Mutating a minibinder against a DnaA N-terminal domain-containing protein

The target is a DnaA N-terminal domain-containing protein from Bacillaceae.

Target sequence: MKEDISEDIYKEIDEARILKALKDGNQKDALILFKYSSLSKEEFDKLLEKINSESQLDRTQLQSSDIWNQVLNIISSKVSSPTYEAWFEKTKGGFLGDSLIIFSKNHFQRDWLEVQYQDLISDIVKQITGKVYKINILTEQKW

Starting binder sequence: SKSIKELAEQFLEKVIKKGLSSREAVFAAKAFGKFLKEKFPNSSQEVSDRQEALLLKLFEYYANQ

Predicted complex (target, then binder):
């Protein structure tokens, strides 16, 4: 009998590896595994929710989208309206340990934010939270 | 000599014609912005406006790929 290898099986393997890295506190490994996985942002968010519902991180995860919205409000006052609408307005952000994870729609947006706005984002996040976070910009667009 | 607008339009056309990946286009656009600032040091506002317009067109182009 041939084993059927489906996208669902690959996703289960990717999910298990990401979950193990998250549970071990290996945040960098979890992000690398997610980046090269077949998972969508929504599927990764569900893994975070699962860990949060089973762990002591629940309240910090609930606050992360509010903090990102505060960051976006400050960015909107510091850049032109077309720049904010193109590069920032539709981004989603959340915190994982000492990293801020930002989701963009495509590879061009991801790369441009990384090259041109990483310092601005980091400075504003520090202003709001009092802490320097590692900025990880990811894209929903697959390779 | 060519205006800032003409240079930006030619850059966009070249990126599309050459079939640059989105990552290649980002680094090319950054280098192009440095070129414009060096070539037109007394026109900083127009350089900024033209680069912003160029980047929005590139964003739309790669978002629709």
């Amino acid at each position: 009998m041939k084993e059927d290898i489906s996208e669902d099986i690959y996703k289960e393997i990717d999910e298990a590896r990401i979950l193990k890295a998250l549970k071990d506190g290996n945040q960098k490994d979890a992000l690398i595994l997610f980046k090269y996985s077949s998972l969508s942002k929504e599927e990764f968010d569900k893994l975070l929710e699962k860990i949060n519902s089973e762990s002591q991180l629940d309240r910090t995860q609930l606050q992360s989208s509010d903090i990102w919205n505060q960051v976006l409000n400050i960015i909107s006052s510091k850049v032109s309206s077309p720049t904010y609408e193109a590069w920032f307005e539709k981004t989603k952000g959340g915190f994982l340990g000492d990293s801020l994870i930002i989701f963009s729609k495509n590879h061009f947006q991801r790369d441009w934010l990384e090259v041109q706005y990483q310092d601005l984002i980091s400075d504003i996040v520090k202003q709001i939270t009092g802490k320097v976070y590692k900025i990880n910009i990811l894209t929903e667009q697959k390779w | 000599s060519k205006s800032i607008k003409e240079l930006a339009e030619q850059f966009l056309e070249k990126v599309i014609k050459k079939g640059l990946s989105s990552r290649e286009a980002v680094f090319a656009a950054k280098a192009f912005g440095k070129f414009l600032k060096e070539k037109f040091p007394n026109s900083s506002q127009e350089v900024s406006d033209r680069q912003e317009a160029l980047l929005l067109k590139l964003f739309e182009y790669y978002a629709n790929q």

All structures and binding effects here are computed, not measured.

The binder with Glu52Leu is predicted to underperform the running best, at this point the starting design. The mutation removes a charge from helix 3, but neither sequence docks reliably, so contacts cannot explain the result. Glu52 stays.

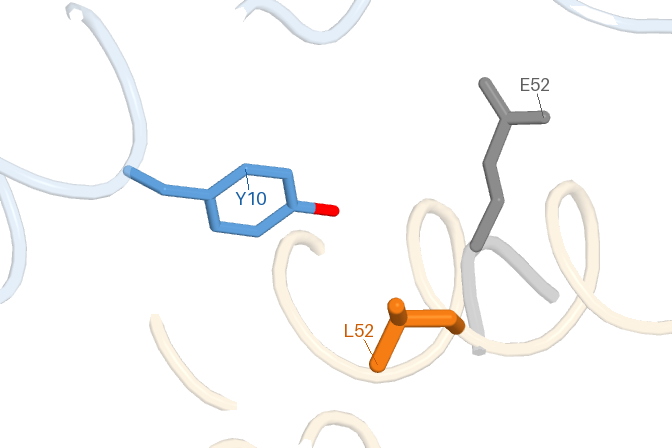
Glu52Leu in an overlay with target Tyr10, showing the old side chain in gray, the new one in orange and the target in blue. Throughout, dashed lines are the polar contacts of just the one model drawn; only those that persist from model to model count as bonds in the text.

One would expect the Ile16Val, Arg50Gln and Phe59Gln variant to bind far more tightly than the running best. A defined complex appears, in which Gln59 on helix 3 rests against target Trp87 and Phe108 and hydrogen-bonds to target Asn106, something a phenylalanine side chain cannot do. Binder Val16 and Gln50 make no consistent contact, but indirect effects are possible, so the credit belongs to the set. All three are carried forward.

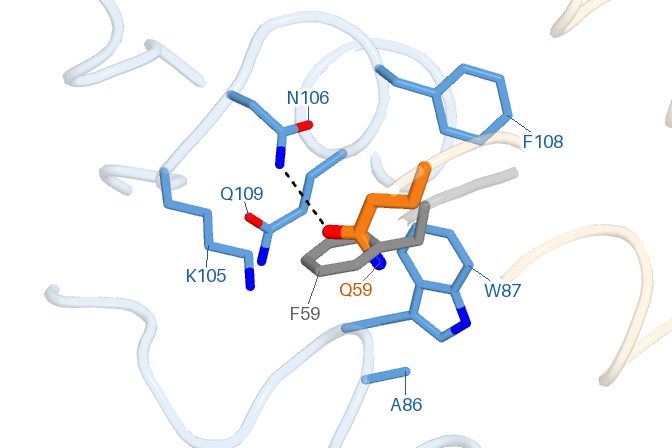
Phe59Gln with target Trp87, Asn106 and Phe108.

Following Ser22Thr, Ala25Leu and Leu55Tyr, predicted affinity falls sharply from that of the running best. On helix 2, Ser22 hydrogen-bonds to the backbone of target Phe108 and Ala25 grazes that residue, while Leu55 on helix 3 lies against target Trp87, Phe108 and Trp112. The variant has no reliable placement, perhaps because the larger side chains crowd these rings, and it is dropped.

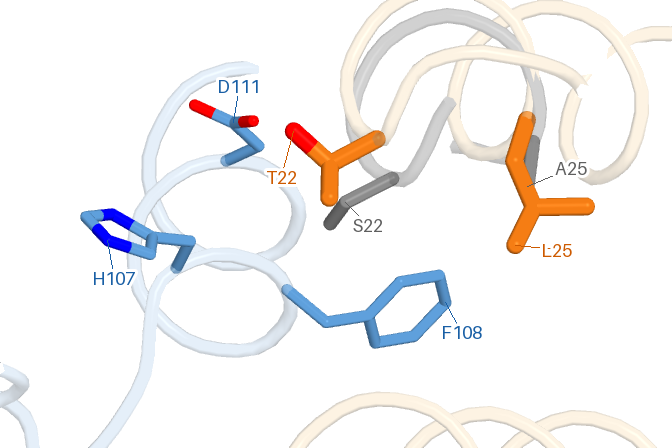
Ser22Thr and Ala25Leu in an overlay with target His107, Phe108 and Asp111.

The sequence containing Leu55Tyr alone is modelled to bind more loosely than the running best. Tyrosine keeps target Trp87 and Trp112 but loses Phe108. Binder Ser22 gains hydrogen bonds, while binder Lys30 and Glu52 lose some. Branched leucine seems to fit among the rings better than a rigid phenol, and it is retained.

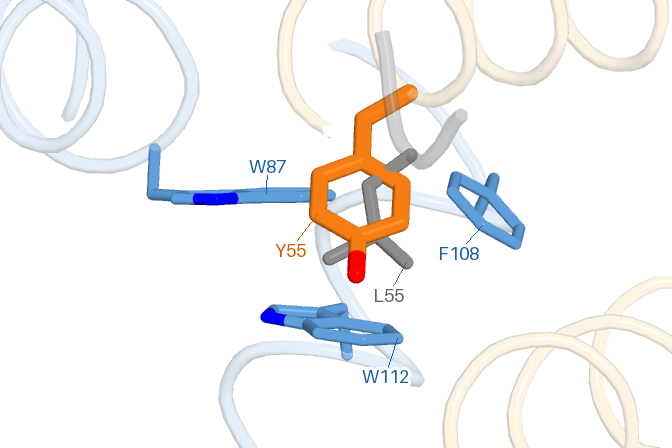
Leu55Tyr with target Trp87, Phe108 and Trp112.

Val26Ile, Ala29Tyr and Leu58Lys together are predicted to weaken binding greatly. In the running best, Val26 on helix 2 nestles among target Phe108, Asp111, Trp112 and Val115, binder Ala29 brushes target Trp112, and binder Leu58 meets target Phe108. Extra bulk or a charge on this largely nonpolar patch could explain why the variant finds no settled position. None is kept.

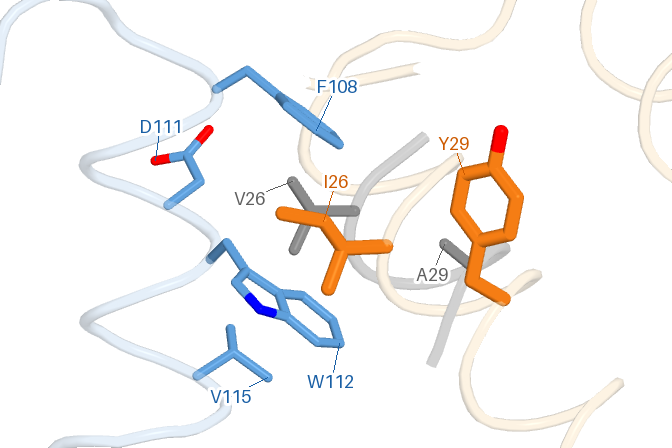
Val26Ile and Ala29Tyr with target Phe108, Asp111, Trp112 and Val115.

For the Leu56Asn variant, the prediction is this: it binds worse than the running best. Leu56 on helix 3 sits against target Ala86, whereas asparagine only skims target Ala86 and Trp87. A polar amide is probably a poorer partner for alanine's methyl group. Leucine stays.

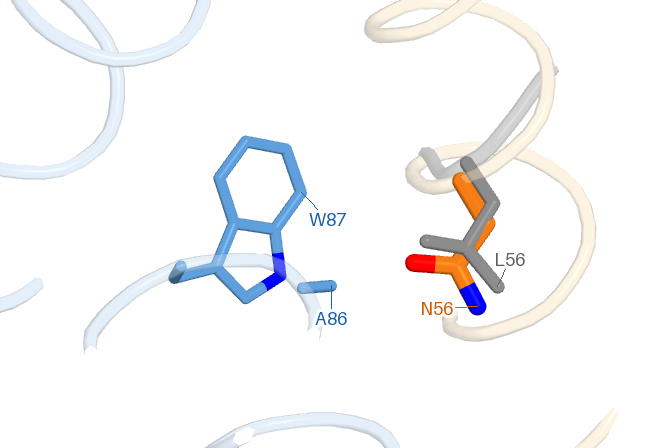
Leu56Asn with target Ala86 and Trp87.

The binder with Ala25Tyr, Val26Ile and Ala63Gln is computed to underperform the running best. Tyr25 makes fuller contact with target Phe108, but Ile26 loses target Val115, and Gln63 only grazes target Asn106. Binder Leu55 also parts from target Trp87. Larger residues on helix 2 may disturb how both helices sit, and the set is discarded.

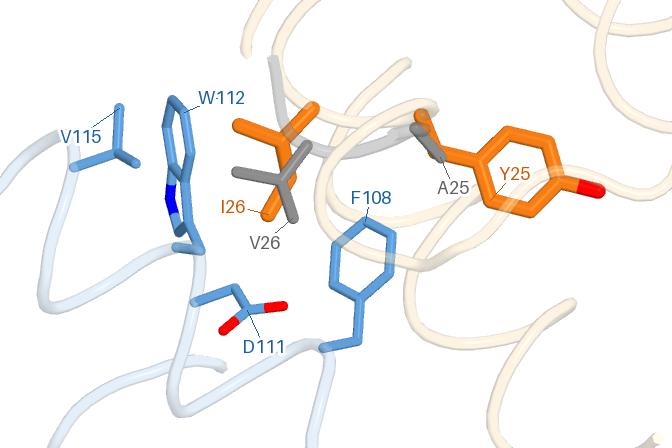
Val26Ile and Ala25Tyr with target Phe108, Asp111, Trp112 and Val115.

One would expect the Leu55Trp, Leu58Met and Tyr62Trp variant to bind more weakly than the running best. Along helix 3, positions 58 and 62 still meet target Phe108, but Trp55 keeps only target Trp112. Binder Lys30 loses its hydrogen bonds to the target's Val115 backbone and Gln116. As with tyrosine, a ring at 55 may fit poorly, though here it is not tested alone. These mutations are left behind.

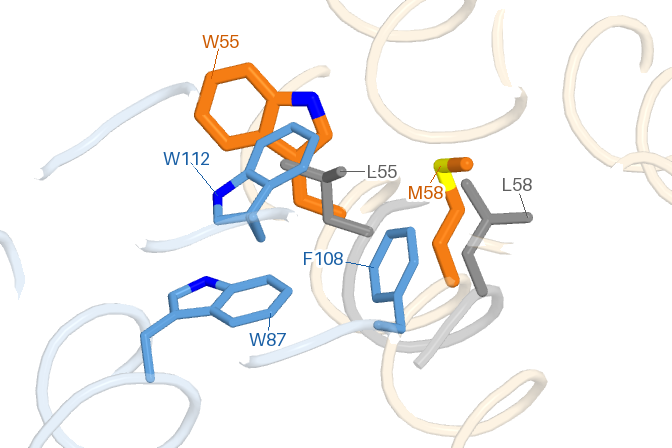
Leu55Trp and Leu58Met with target Trp87, Phe108 and Trp112.

Following Lys30Ala, Leu56Met and Gln59Arg, computed affinity drops far below that of the running best, and no dependable complex forms. Alanine cannot reproduce the hydrogen bonds of Lys30 on helix 2, and arginine may be too long for the place Gln59 occupies beside target Asn106. The effects cannot be separated, and none is adopted.

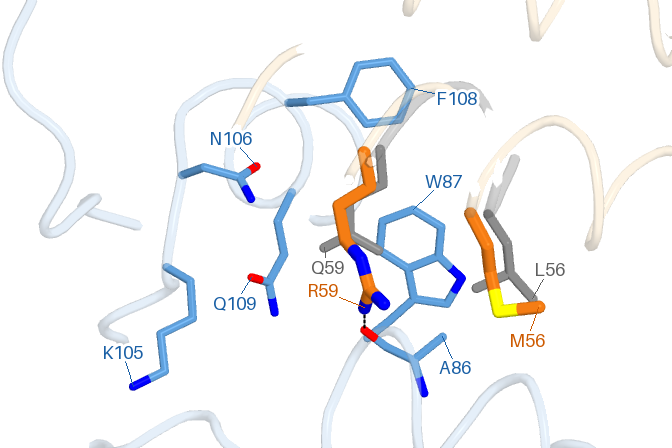
Gln59Arg and Leu56Met with target Ala86, Trp87, Asn106 and Phe108.

The sequence containing Leu56Arg is predicted to bind about as tightly as the running best. Arginine trades leucine's packing on target Ala86 for light contact with Ala86 and Trp87. Elsewhere, gains and losses seem to cancel: binder Glu52, for example, swaps a hydrogen bond to target Ser80 for one to Trp87. Leu56 remains.

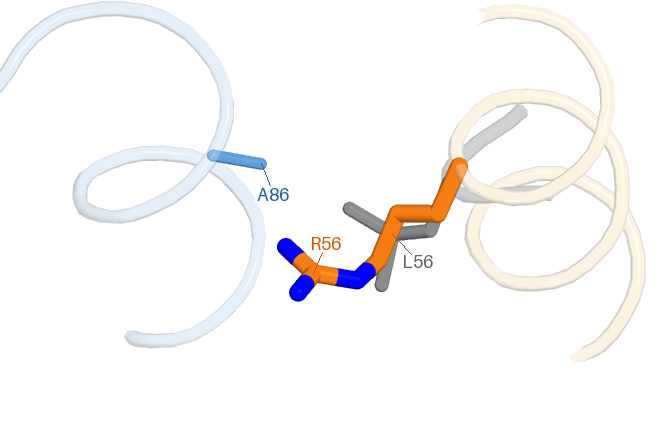
Leu56Arg with target Ala86.

Ala25Leu, Leu58Lys and Ala63Ser are predicted to weaken binding severely, leaving no trustworthy placement. In the running best, Ala25 and Leu58 both border target Phe108, while Ala63 lightly touches target Asn106 and Gln141. Bulk or charge beside the phenyl ring is a plausible cause. The running best is unchanged.

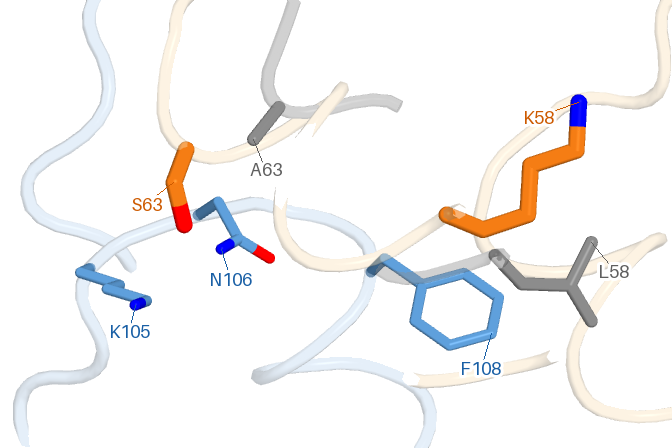
Ala63Ser and Leu58Lys in an overlay with target Lys105, Asn106 and Phe108.

For Glu52Leu, now made on the running best, the prediction is much better binding. Glutamate hydrogen-bonds to target Ser80 and Thr83, whereas leucine lies against target Pro82 and Trp87. Binder Leu56 also moves from target Ala86 to Trp87. Covering these rings with hydrocarbon probably repays the lost hydrogen bonds. The same mutation is unfavorable in the starting design, which suggests it helps only once the binder is seated here. It is carried forward.

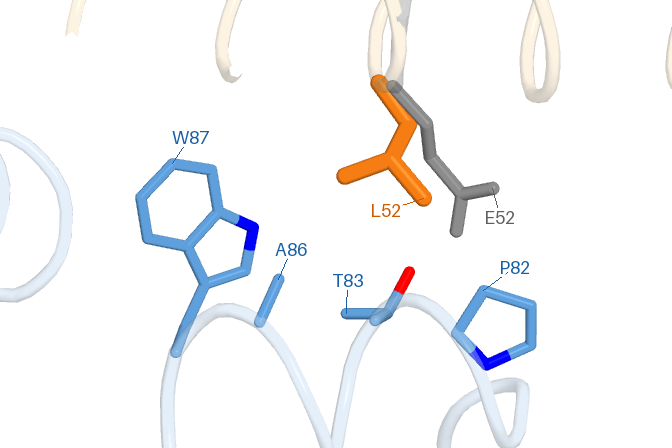
Glu52Leu in an overlay with target Pro82, Thr83, Ala86 and Trp87.

The binder with Arg23Lys, Phe27Tyr and Lys30Met is predicted to fall far short of the new running best. Arg23 on helix 2 forms salt bridges with target Asp111 and Glu114; lysine still touches Asp111 but bridges only to Glu114. Tyr27 keeps contact with target Val115, while Met30 keeps lysine's packing but loses the hydrogen bond to that valine's backbone. These polar losses may explain the drop, and the set is rejected.

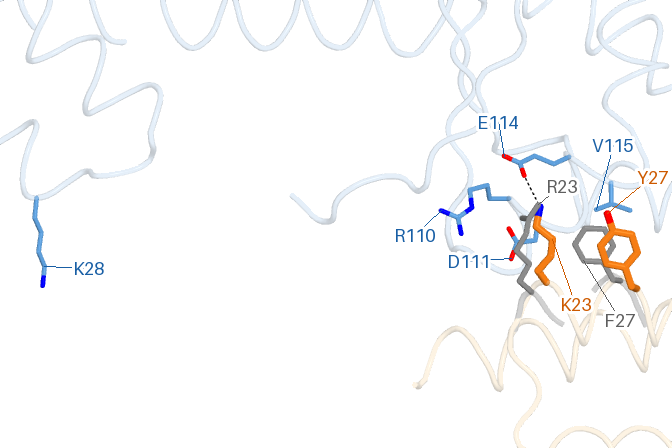
Arg23Lys and Phe27Tyr with target Arg110, Asp111, Glu114 and Val115.

One would expect the Lys30Met, Leu55Met and Leu58Trp variant to bind far more weakly than the running best. It removes a hydrogen-bond donor at 30 and reshapes both leucines facing target Phe108. Without a reliable complex, the cause remains open. Nothing is retained.

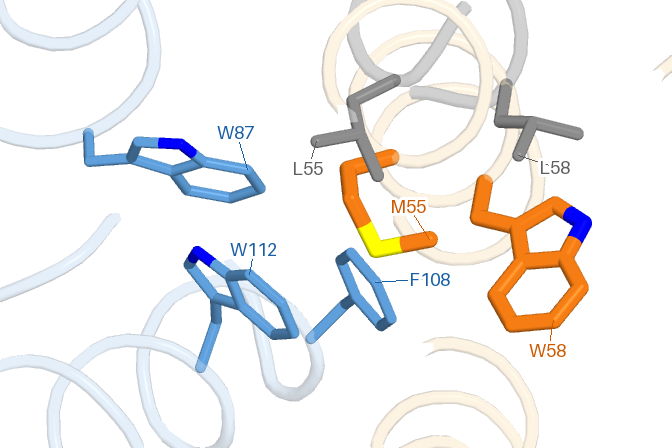
Leu55Met and Leu58Trp with target Trp87, Phe108 and Trp112.

Following Val26Ala, Phe27Tyr and Lys30Met, modelled affinity decreases steeply from the running best, and docking becomes uncertain. Alanine may leave a gap where Val26 meets target Phe108, Trp112 and Val115, compounding the loss of the amine at 30. This variant is set aside.

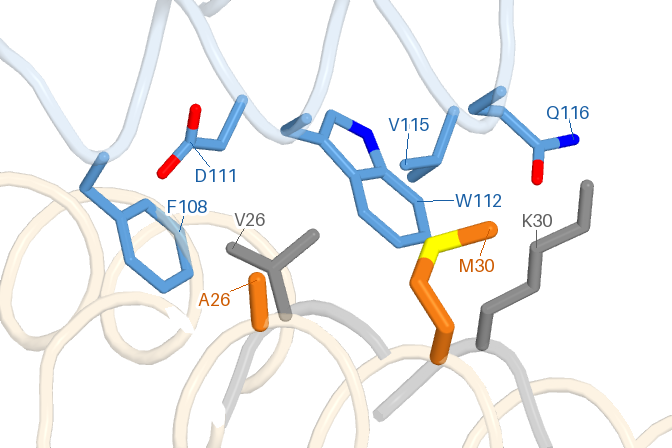
Lys30Met and Val26Ala in an overlay with target Phe108, Trp112, Val115 and Gln116.

The sequence containing Arg23Ala is predicted to bind much more loosely than the running best. The salt bridges to target Asp111 and Glu114 vanish and the binder shifts, separating its Phe27 from target Val115 and its Leu52 from target Trp87. This single mutation suggests that arginine holds the wider interface in register, despite the like charge of target Arg110 nearby. Arg23 stays.

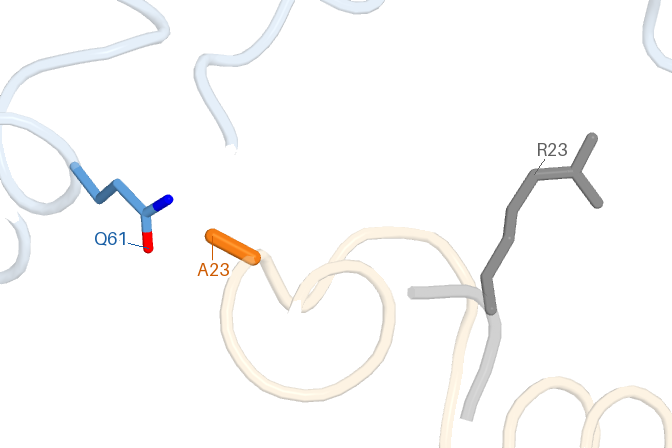
Arg23Ala in an overlay with target Gln61.

Arg23Ala, Lys30Ala and Leu52Phe are predicted to make binding much weaker than in the running best. Ala23 hydrogen-bonds to target Asp111 through its own backbone but forms no salt bridge, and Ala30 merely brushes target Gln116. Phe52 keeps target Pro82 but exchanges Trp87 for Ala86. Since Arg23Ala is so costly alone, phenylalanine cannot be judged here. All three are dropped.

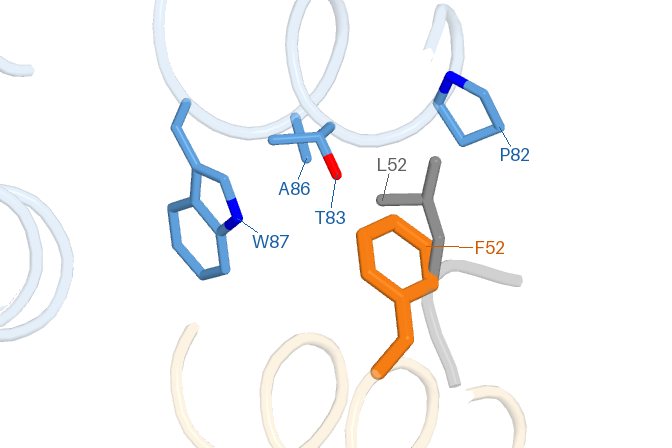
Leu52Phe with target Pro82, Thr83, Ala86 and Trp87.

For the Arg23Tyr, Val26Leu and Leu58Ile variant, the prediction is this: it binds far worse than the running best. The binder moves, and none of the new residues holds a consistent contact. Losing the charge facing target Asp111 and Glu114 likely contributes, as may the altered shapes beside target Phe108. The variant is not kept.

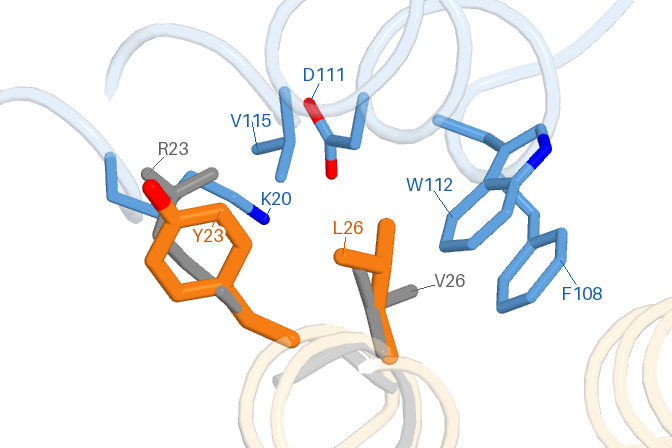
Arg23Tyr and Val26Leu in an overlay with target Phe108, Asp111, Trp112 and Val115.

The binder with Val26Ile, Lys30Tyr and Leu52Gln is computed to trail the running best by a wide margin, with no settled placement. Larger residues at 26 and 30 may crowd target Trp112 and Val115, while glutamine puts a polar group where leucine covers target Pro82 and Trp87. These mutations are discarded.

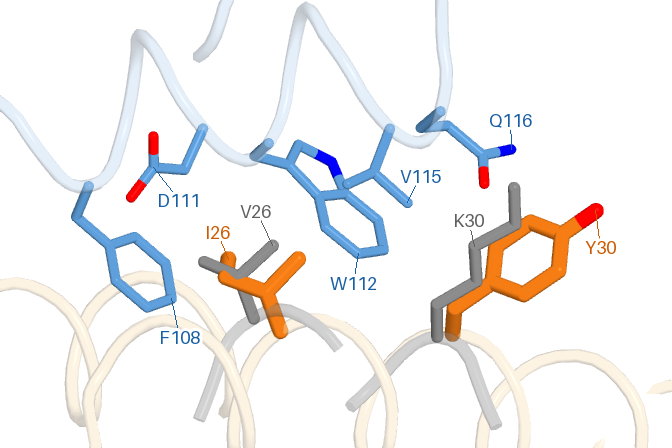
Val26Ile and Lys30Tyr with target Phe108, Trp112, Val115 and Gln116.

The best design overall carries Ile16Val, Arg50Gln, Glu52Leu and Phe59Gln. It has a confidently modelled interface and is predicted to bind far better than the start.

Final binder sequence: SKSIKELAEQFLEKVVKKGLSSREAVFAAKAFGKFLKEKFPNSSQEVSDQQLALLLKLQEYYANQ

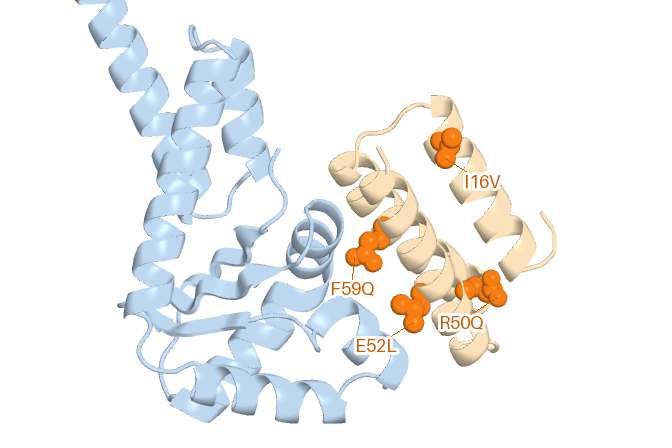
The final complex, with the target in pale blue, the binder in pale orange and side chains that differ from the start as orange spheres.

The predictions favor a binder that covers target Trp87, Phe108 and Trp112 mainly with medium-sized aliphatic side chains and adds polar anchors around them. On binder helix 3, that means leucine at 52 against target Pro82 and Trp87, leucine at 55 among the rings, and glutamine at 59 to hydrogen-bond with target Asn106. Binder Leu56, Leu58 and Tyr62 complete this face. On helix 2, they favor arginine at 23 for target Asp111 and Glu114, a compact valine at 26, and Phe27 and Lys30 against target Val115, with the lysine bonding to its backbone.

Single mutations support the choices at 23, 52 and 55, and show that 56 tolerates arginine better than asparagine; the rest is inferred from contacts and combined changes. The predictions argue against removing the arginine at 23, keeping glutamate at 52 once the binder is seated, or placing an aromatic ring at 55. More tentatively, they disfavor enlarging 25, 26 or 29, replacing Lys30, or putting a charge at 58.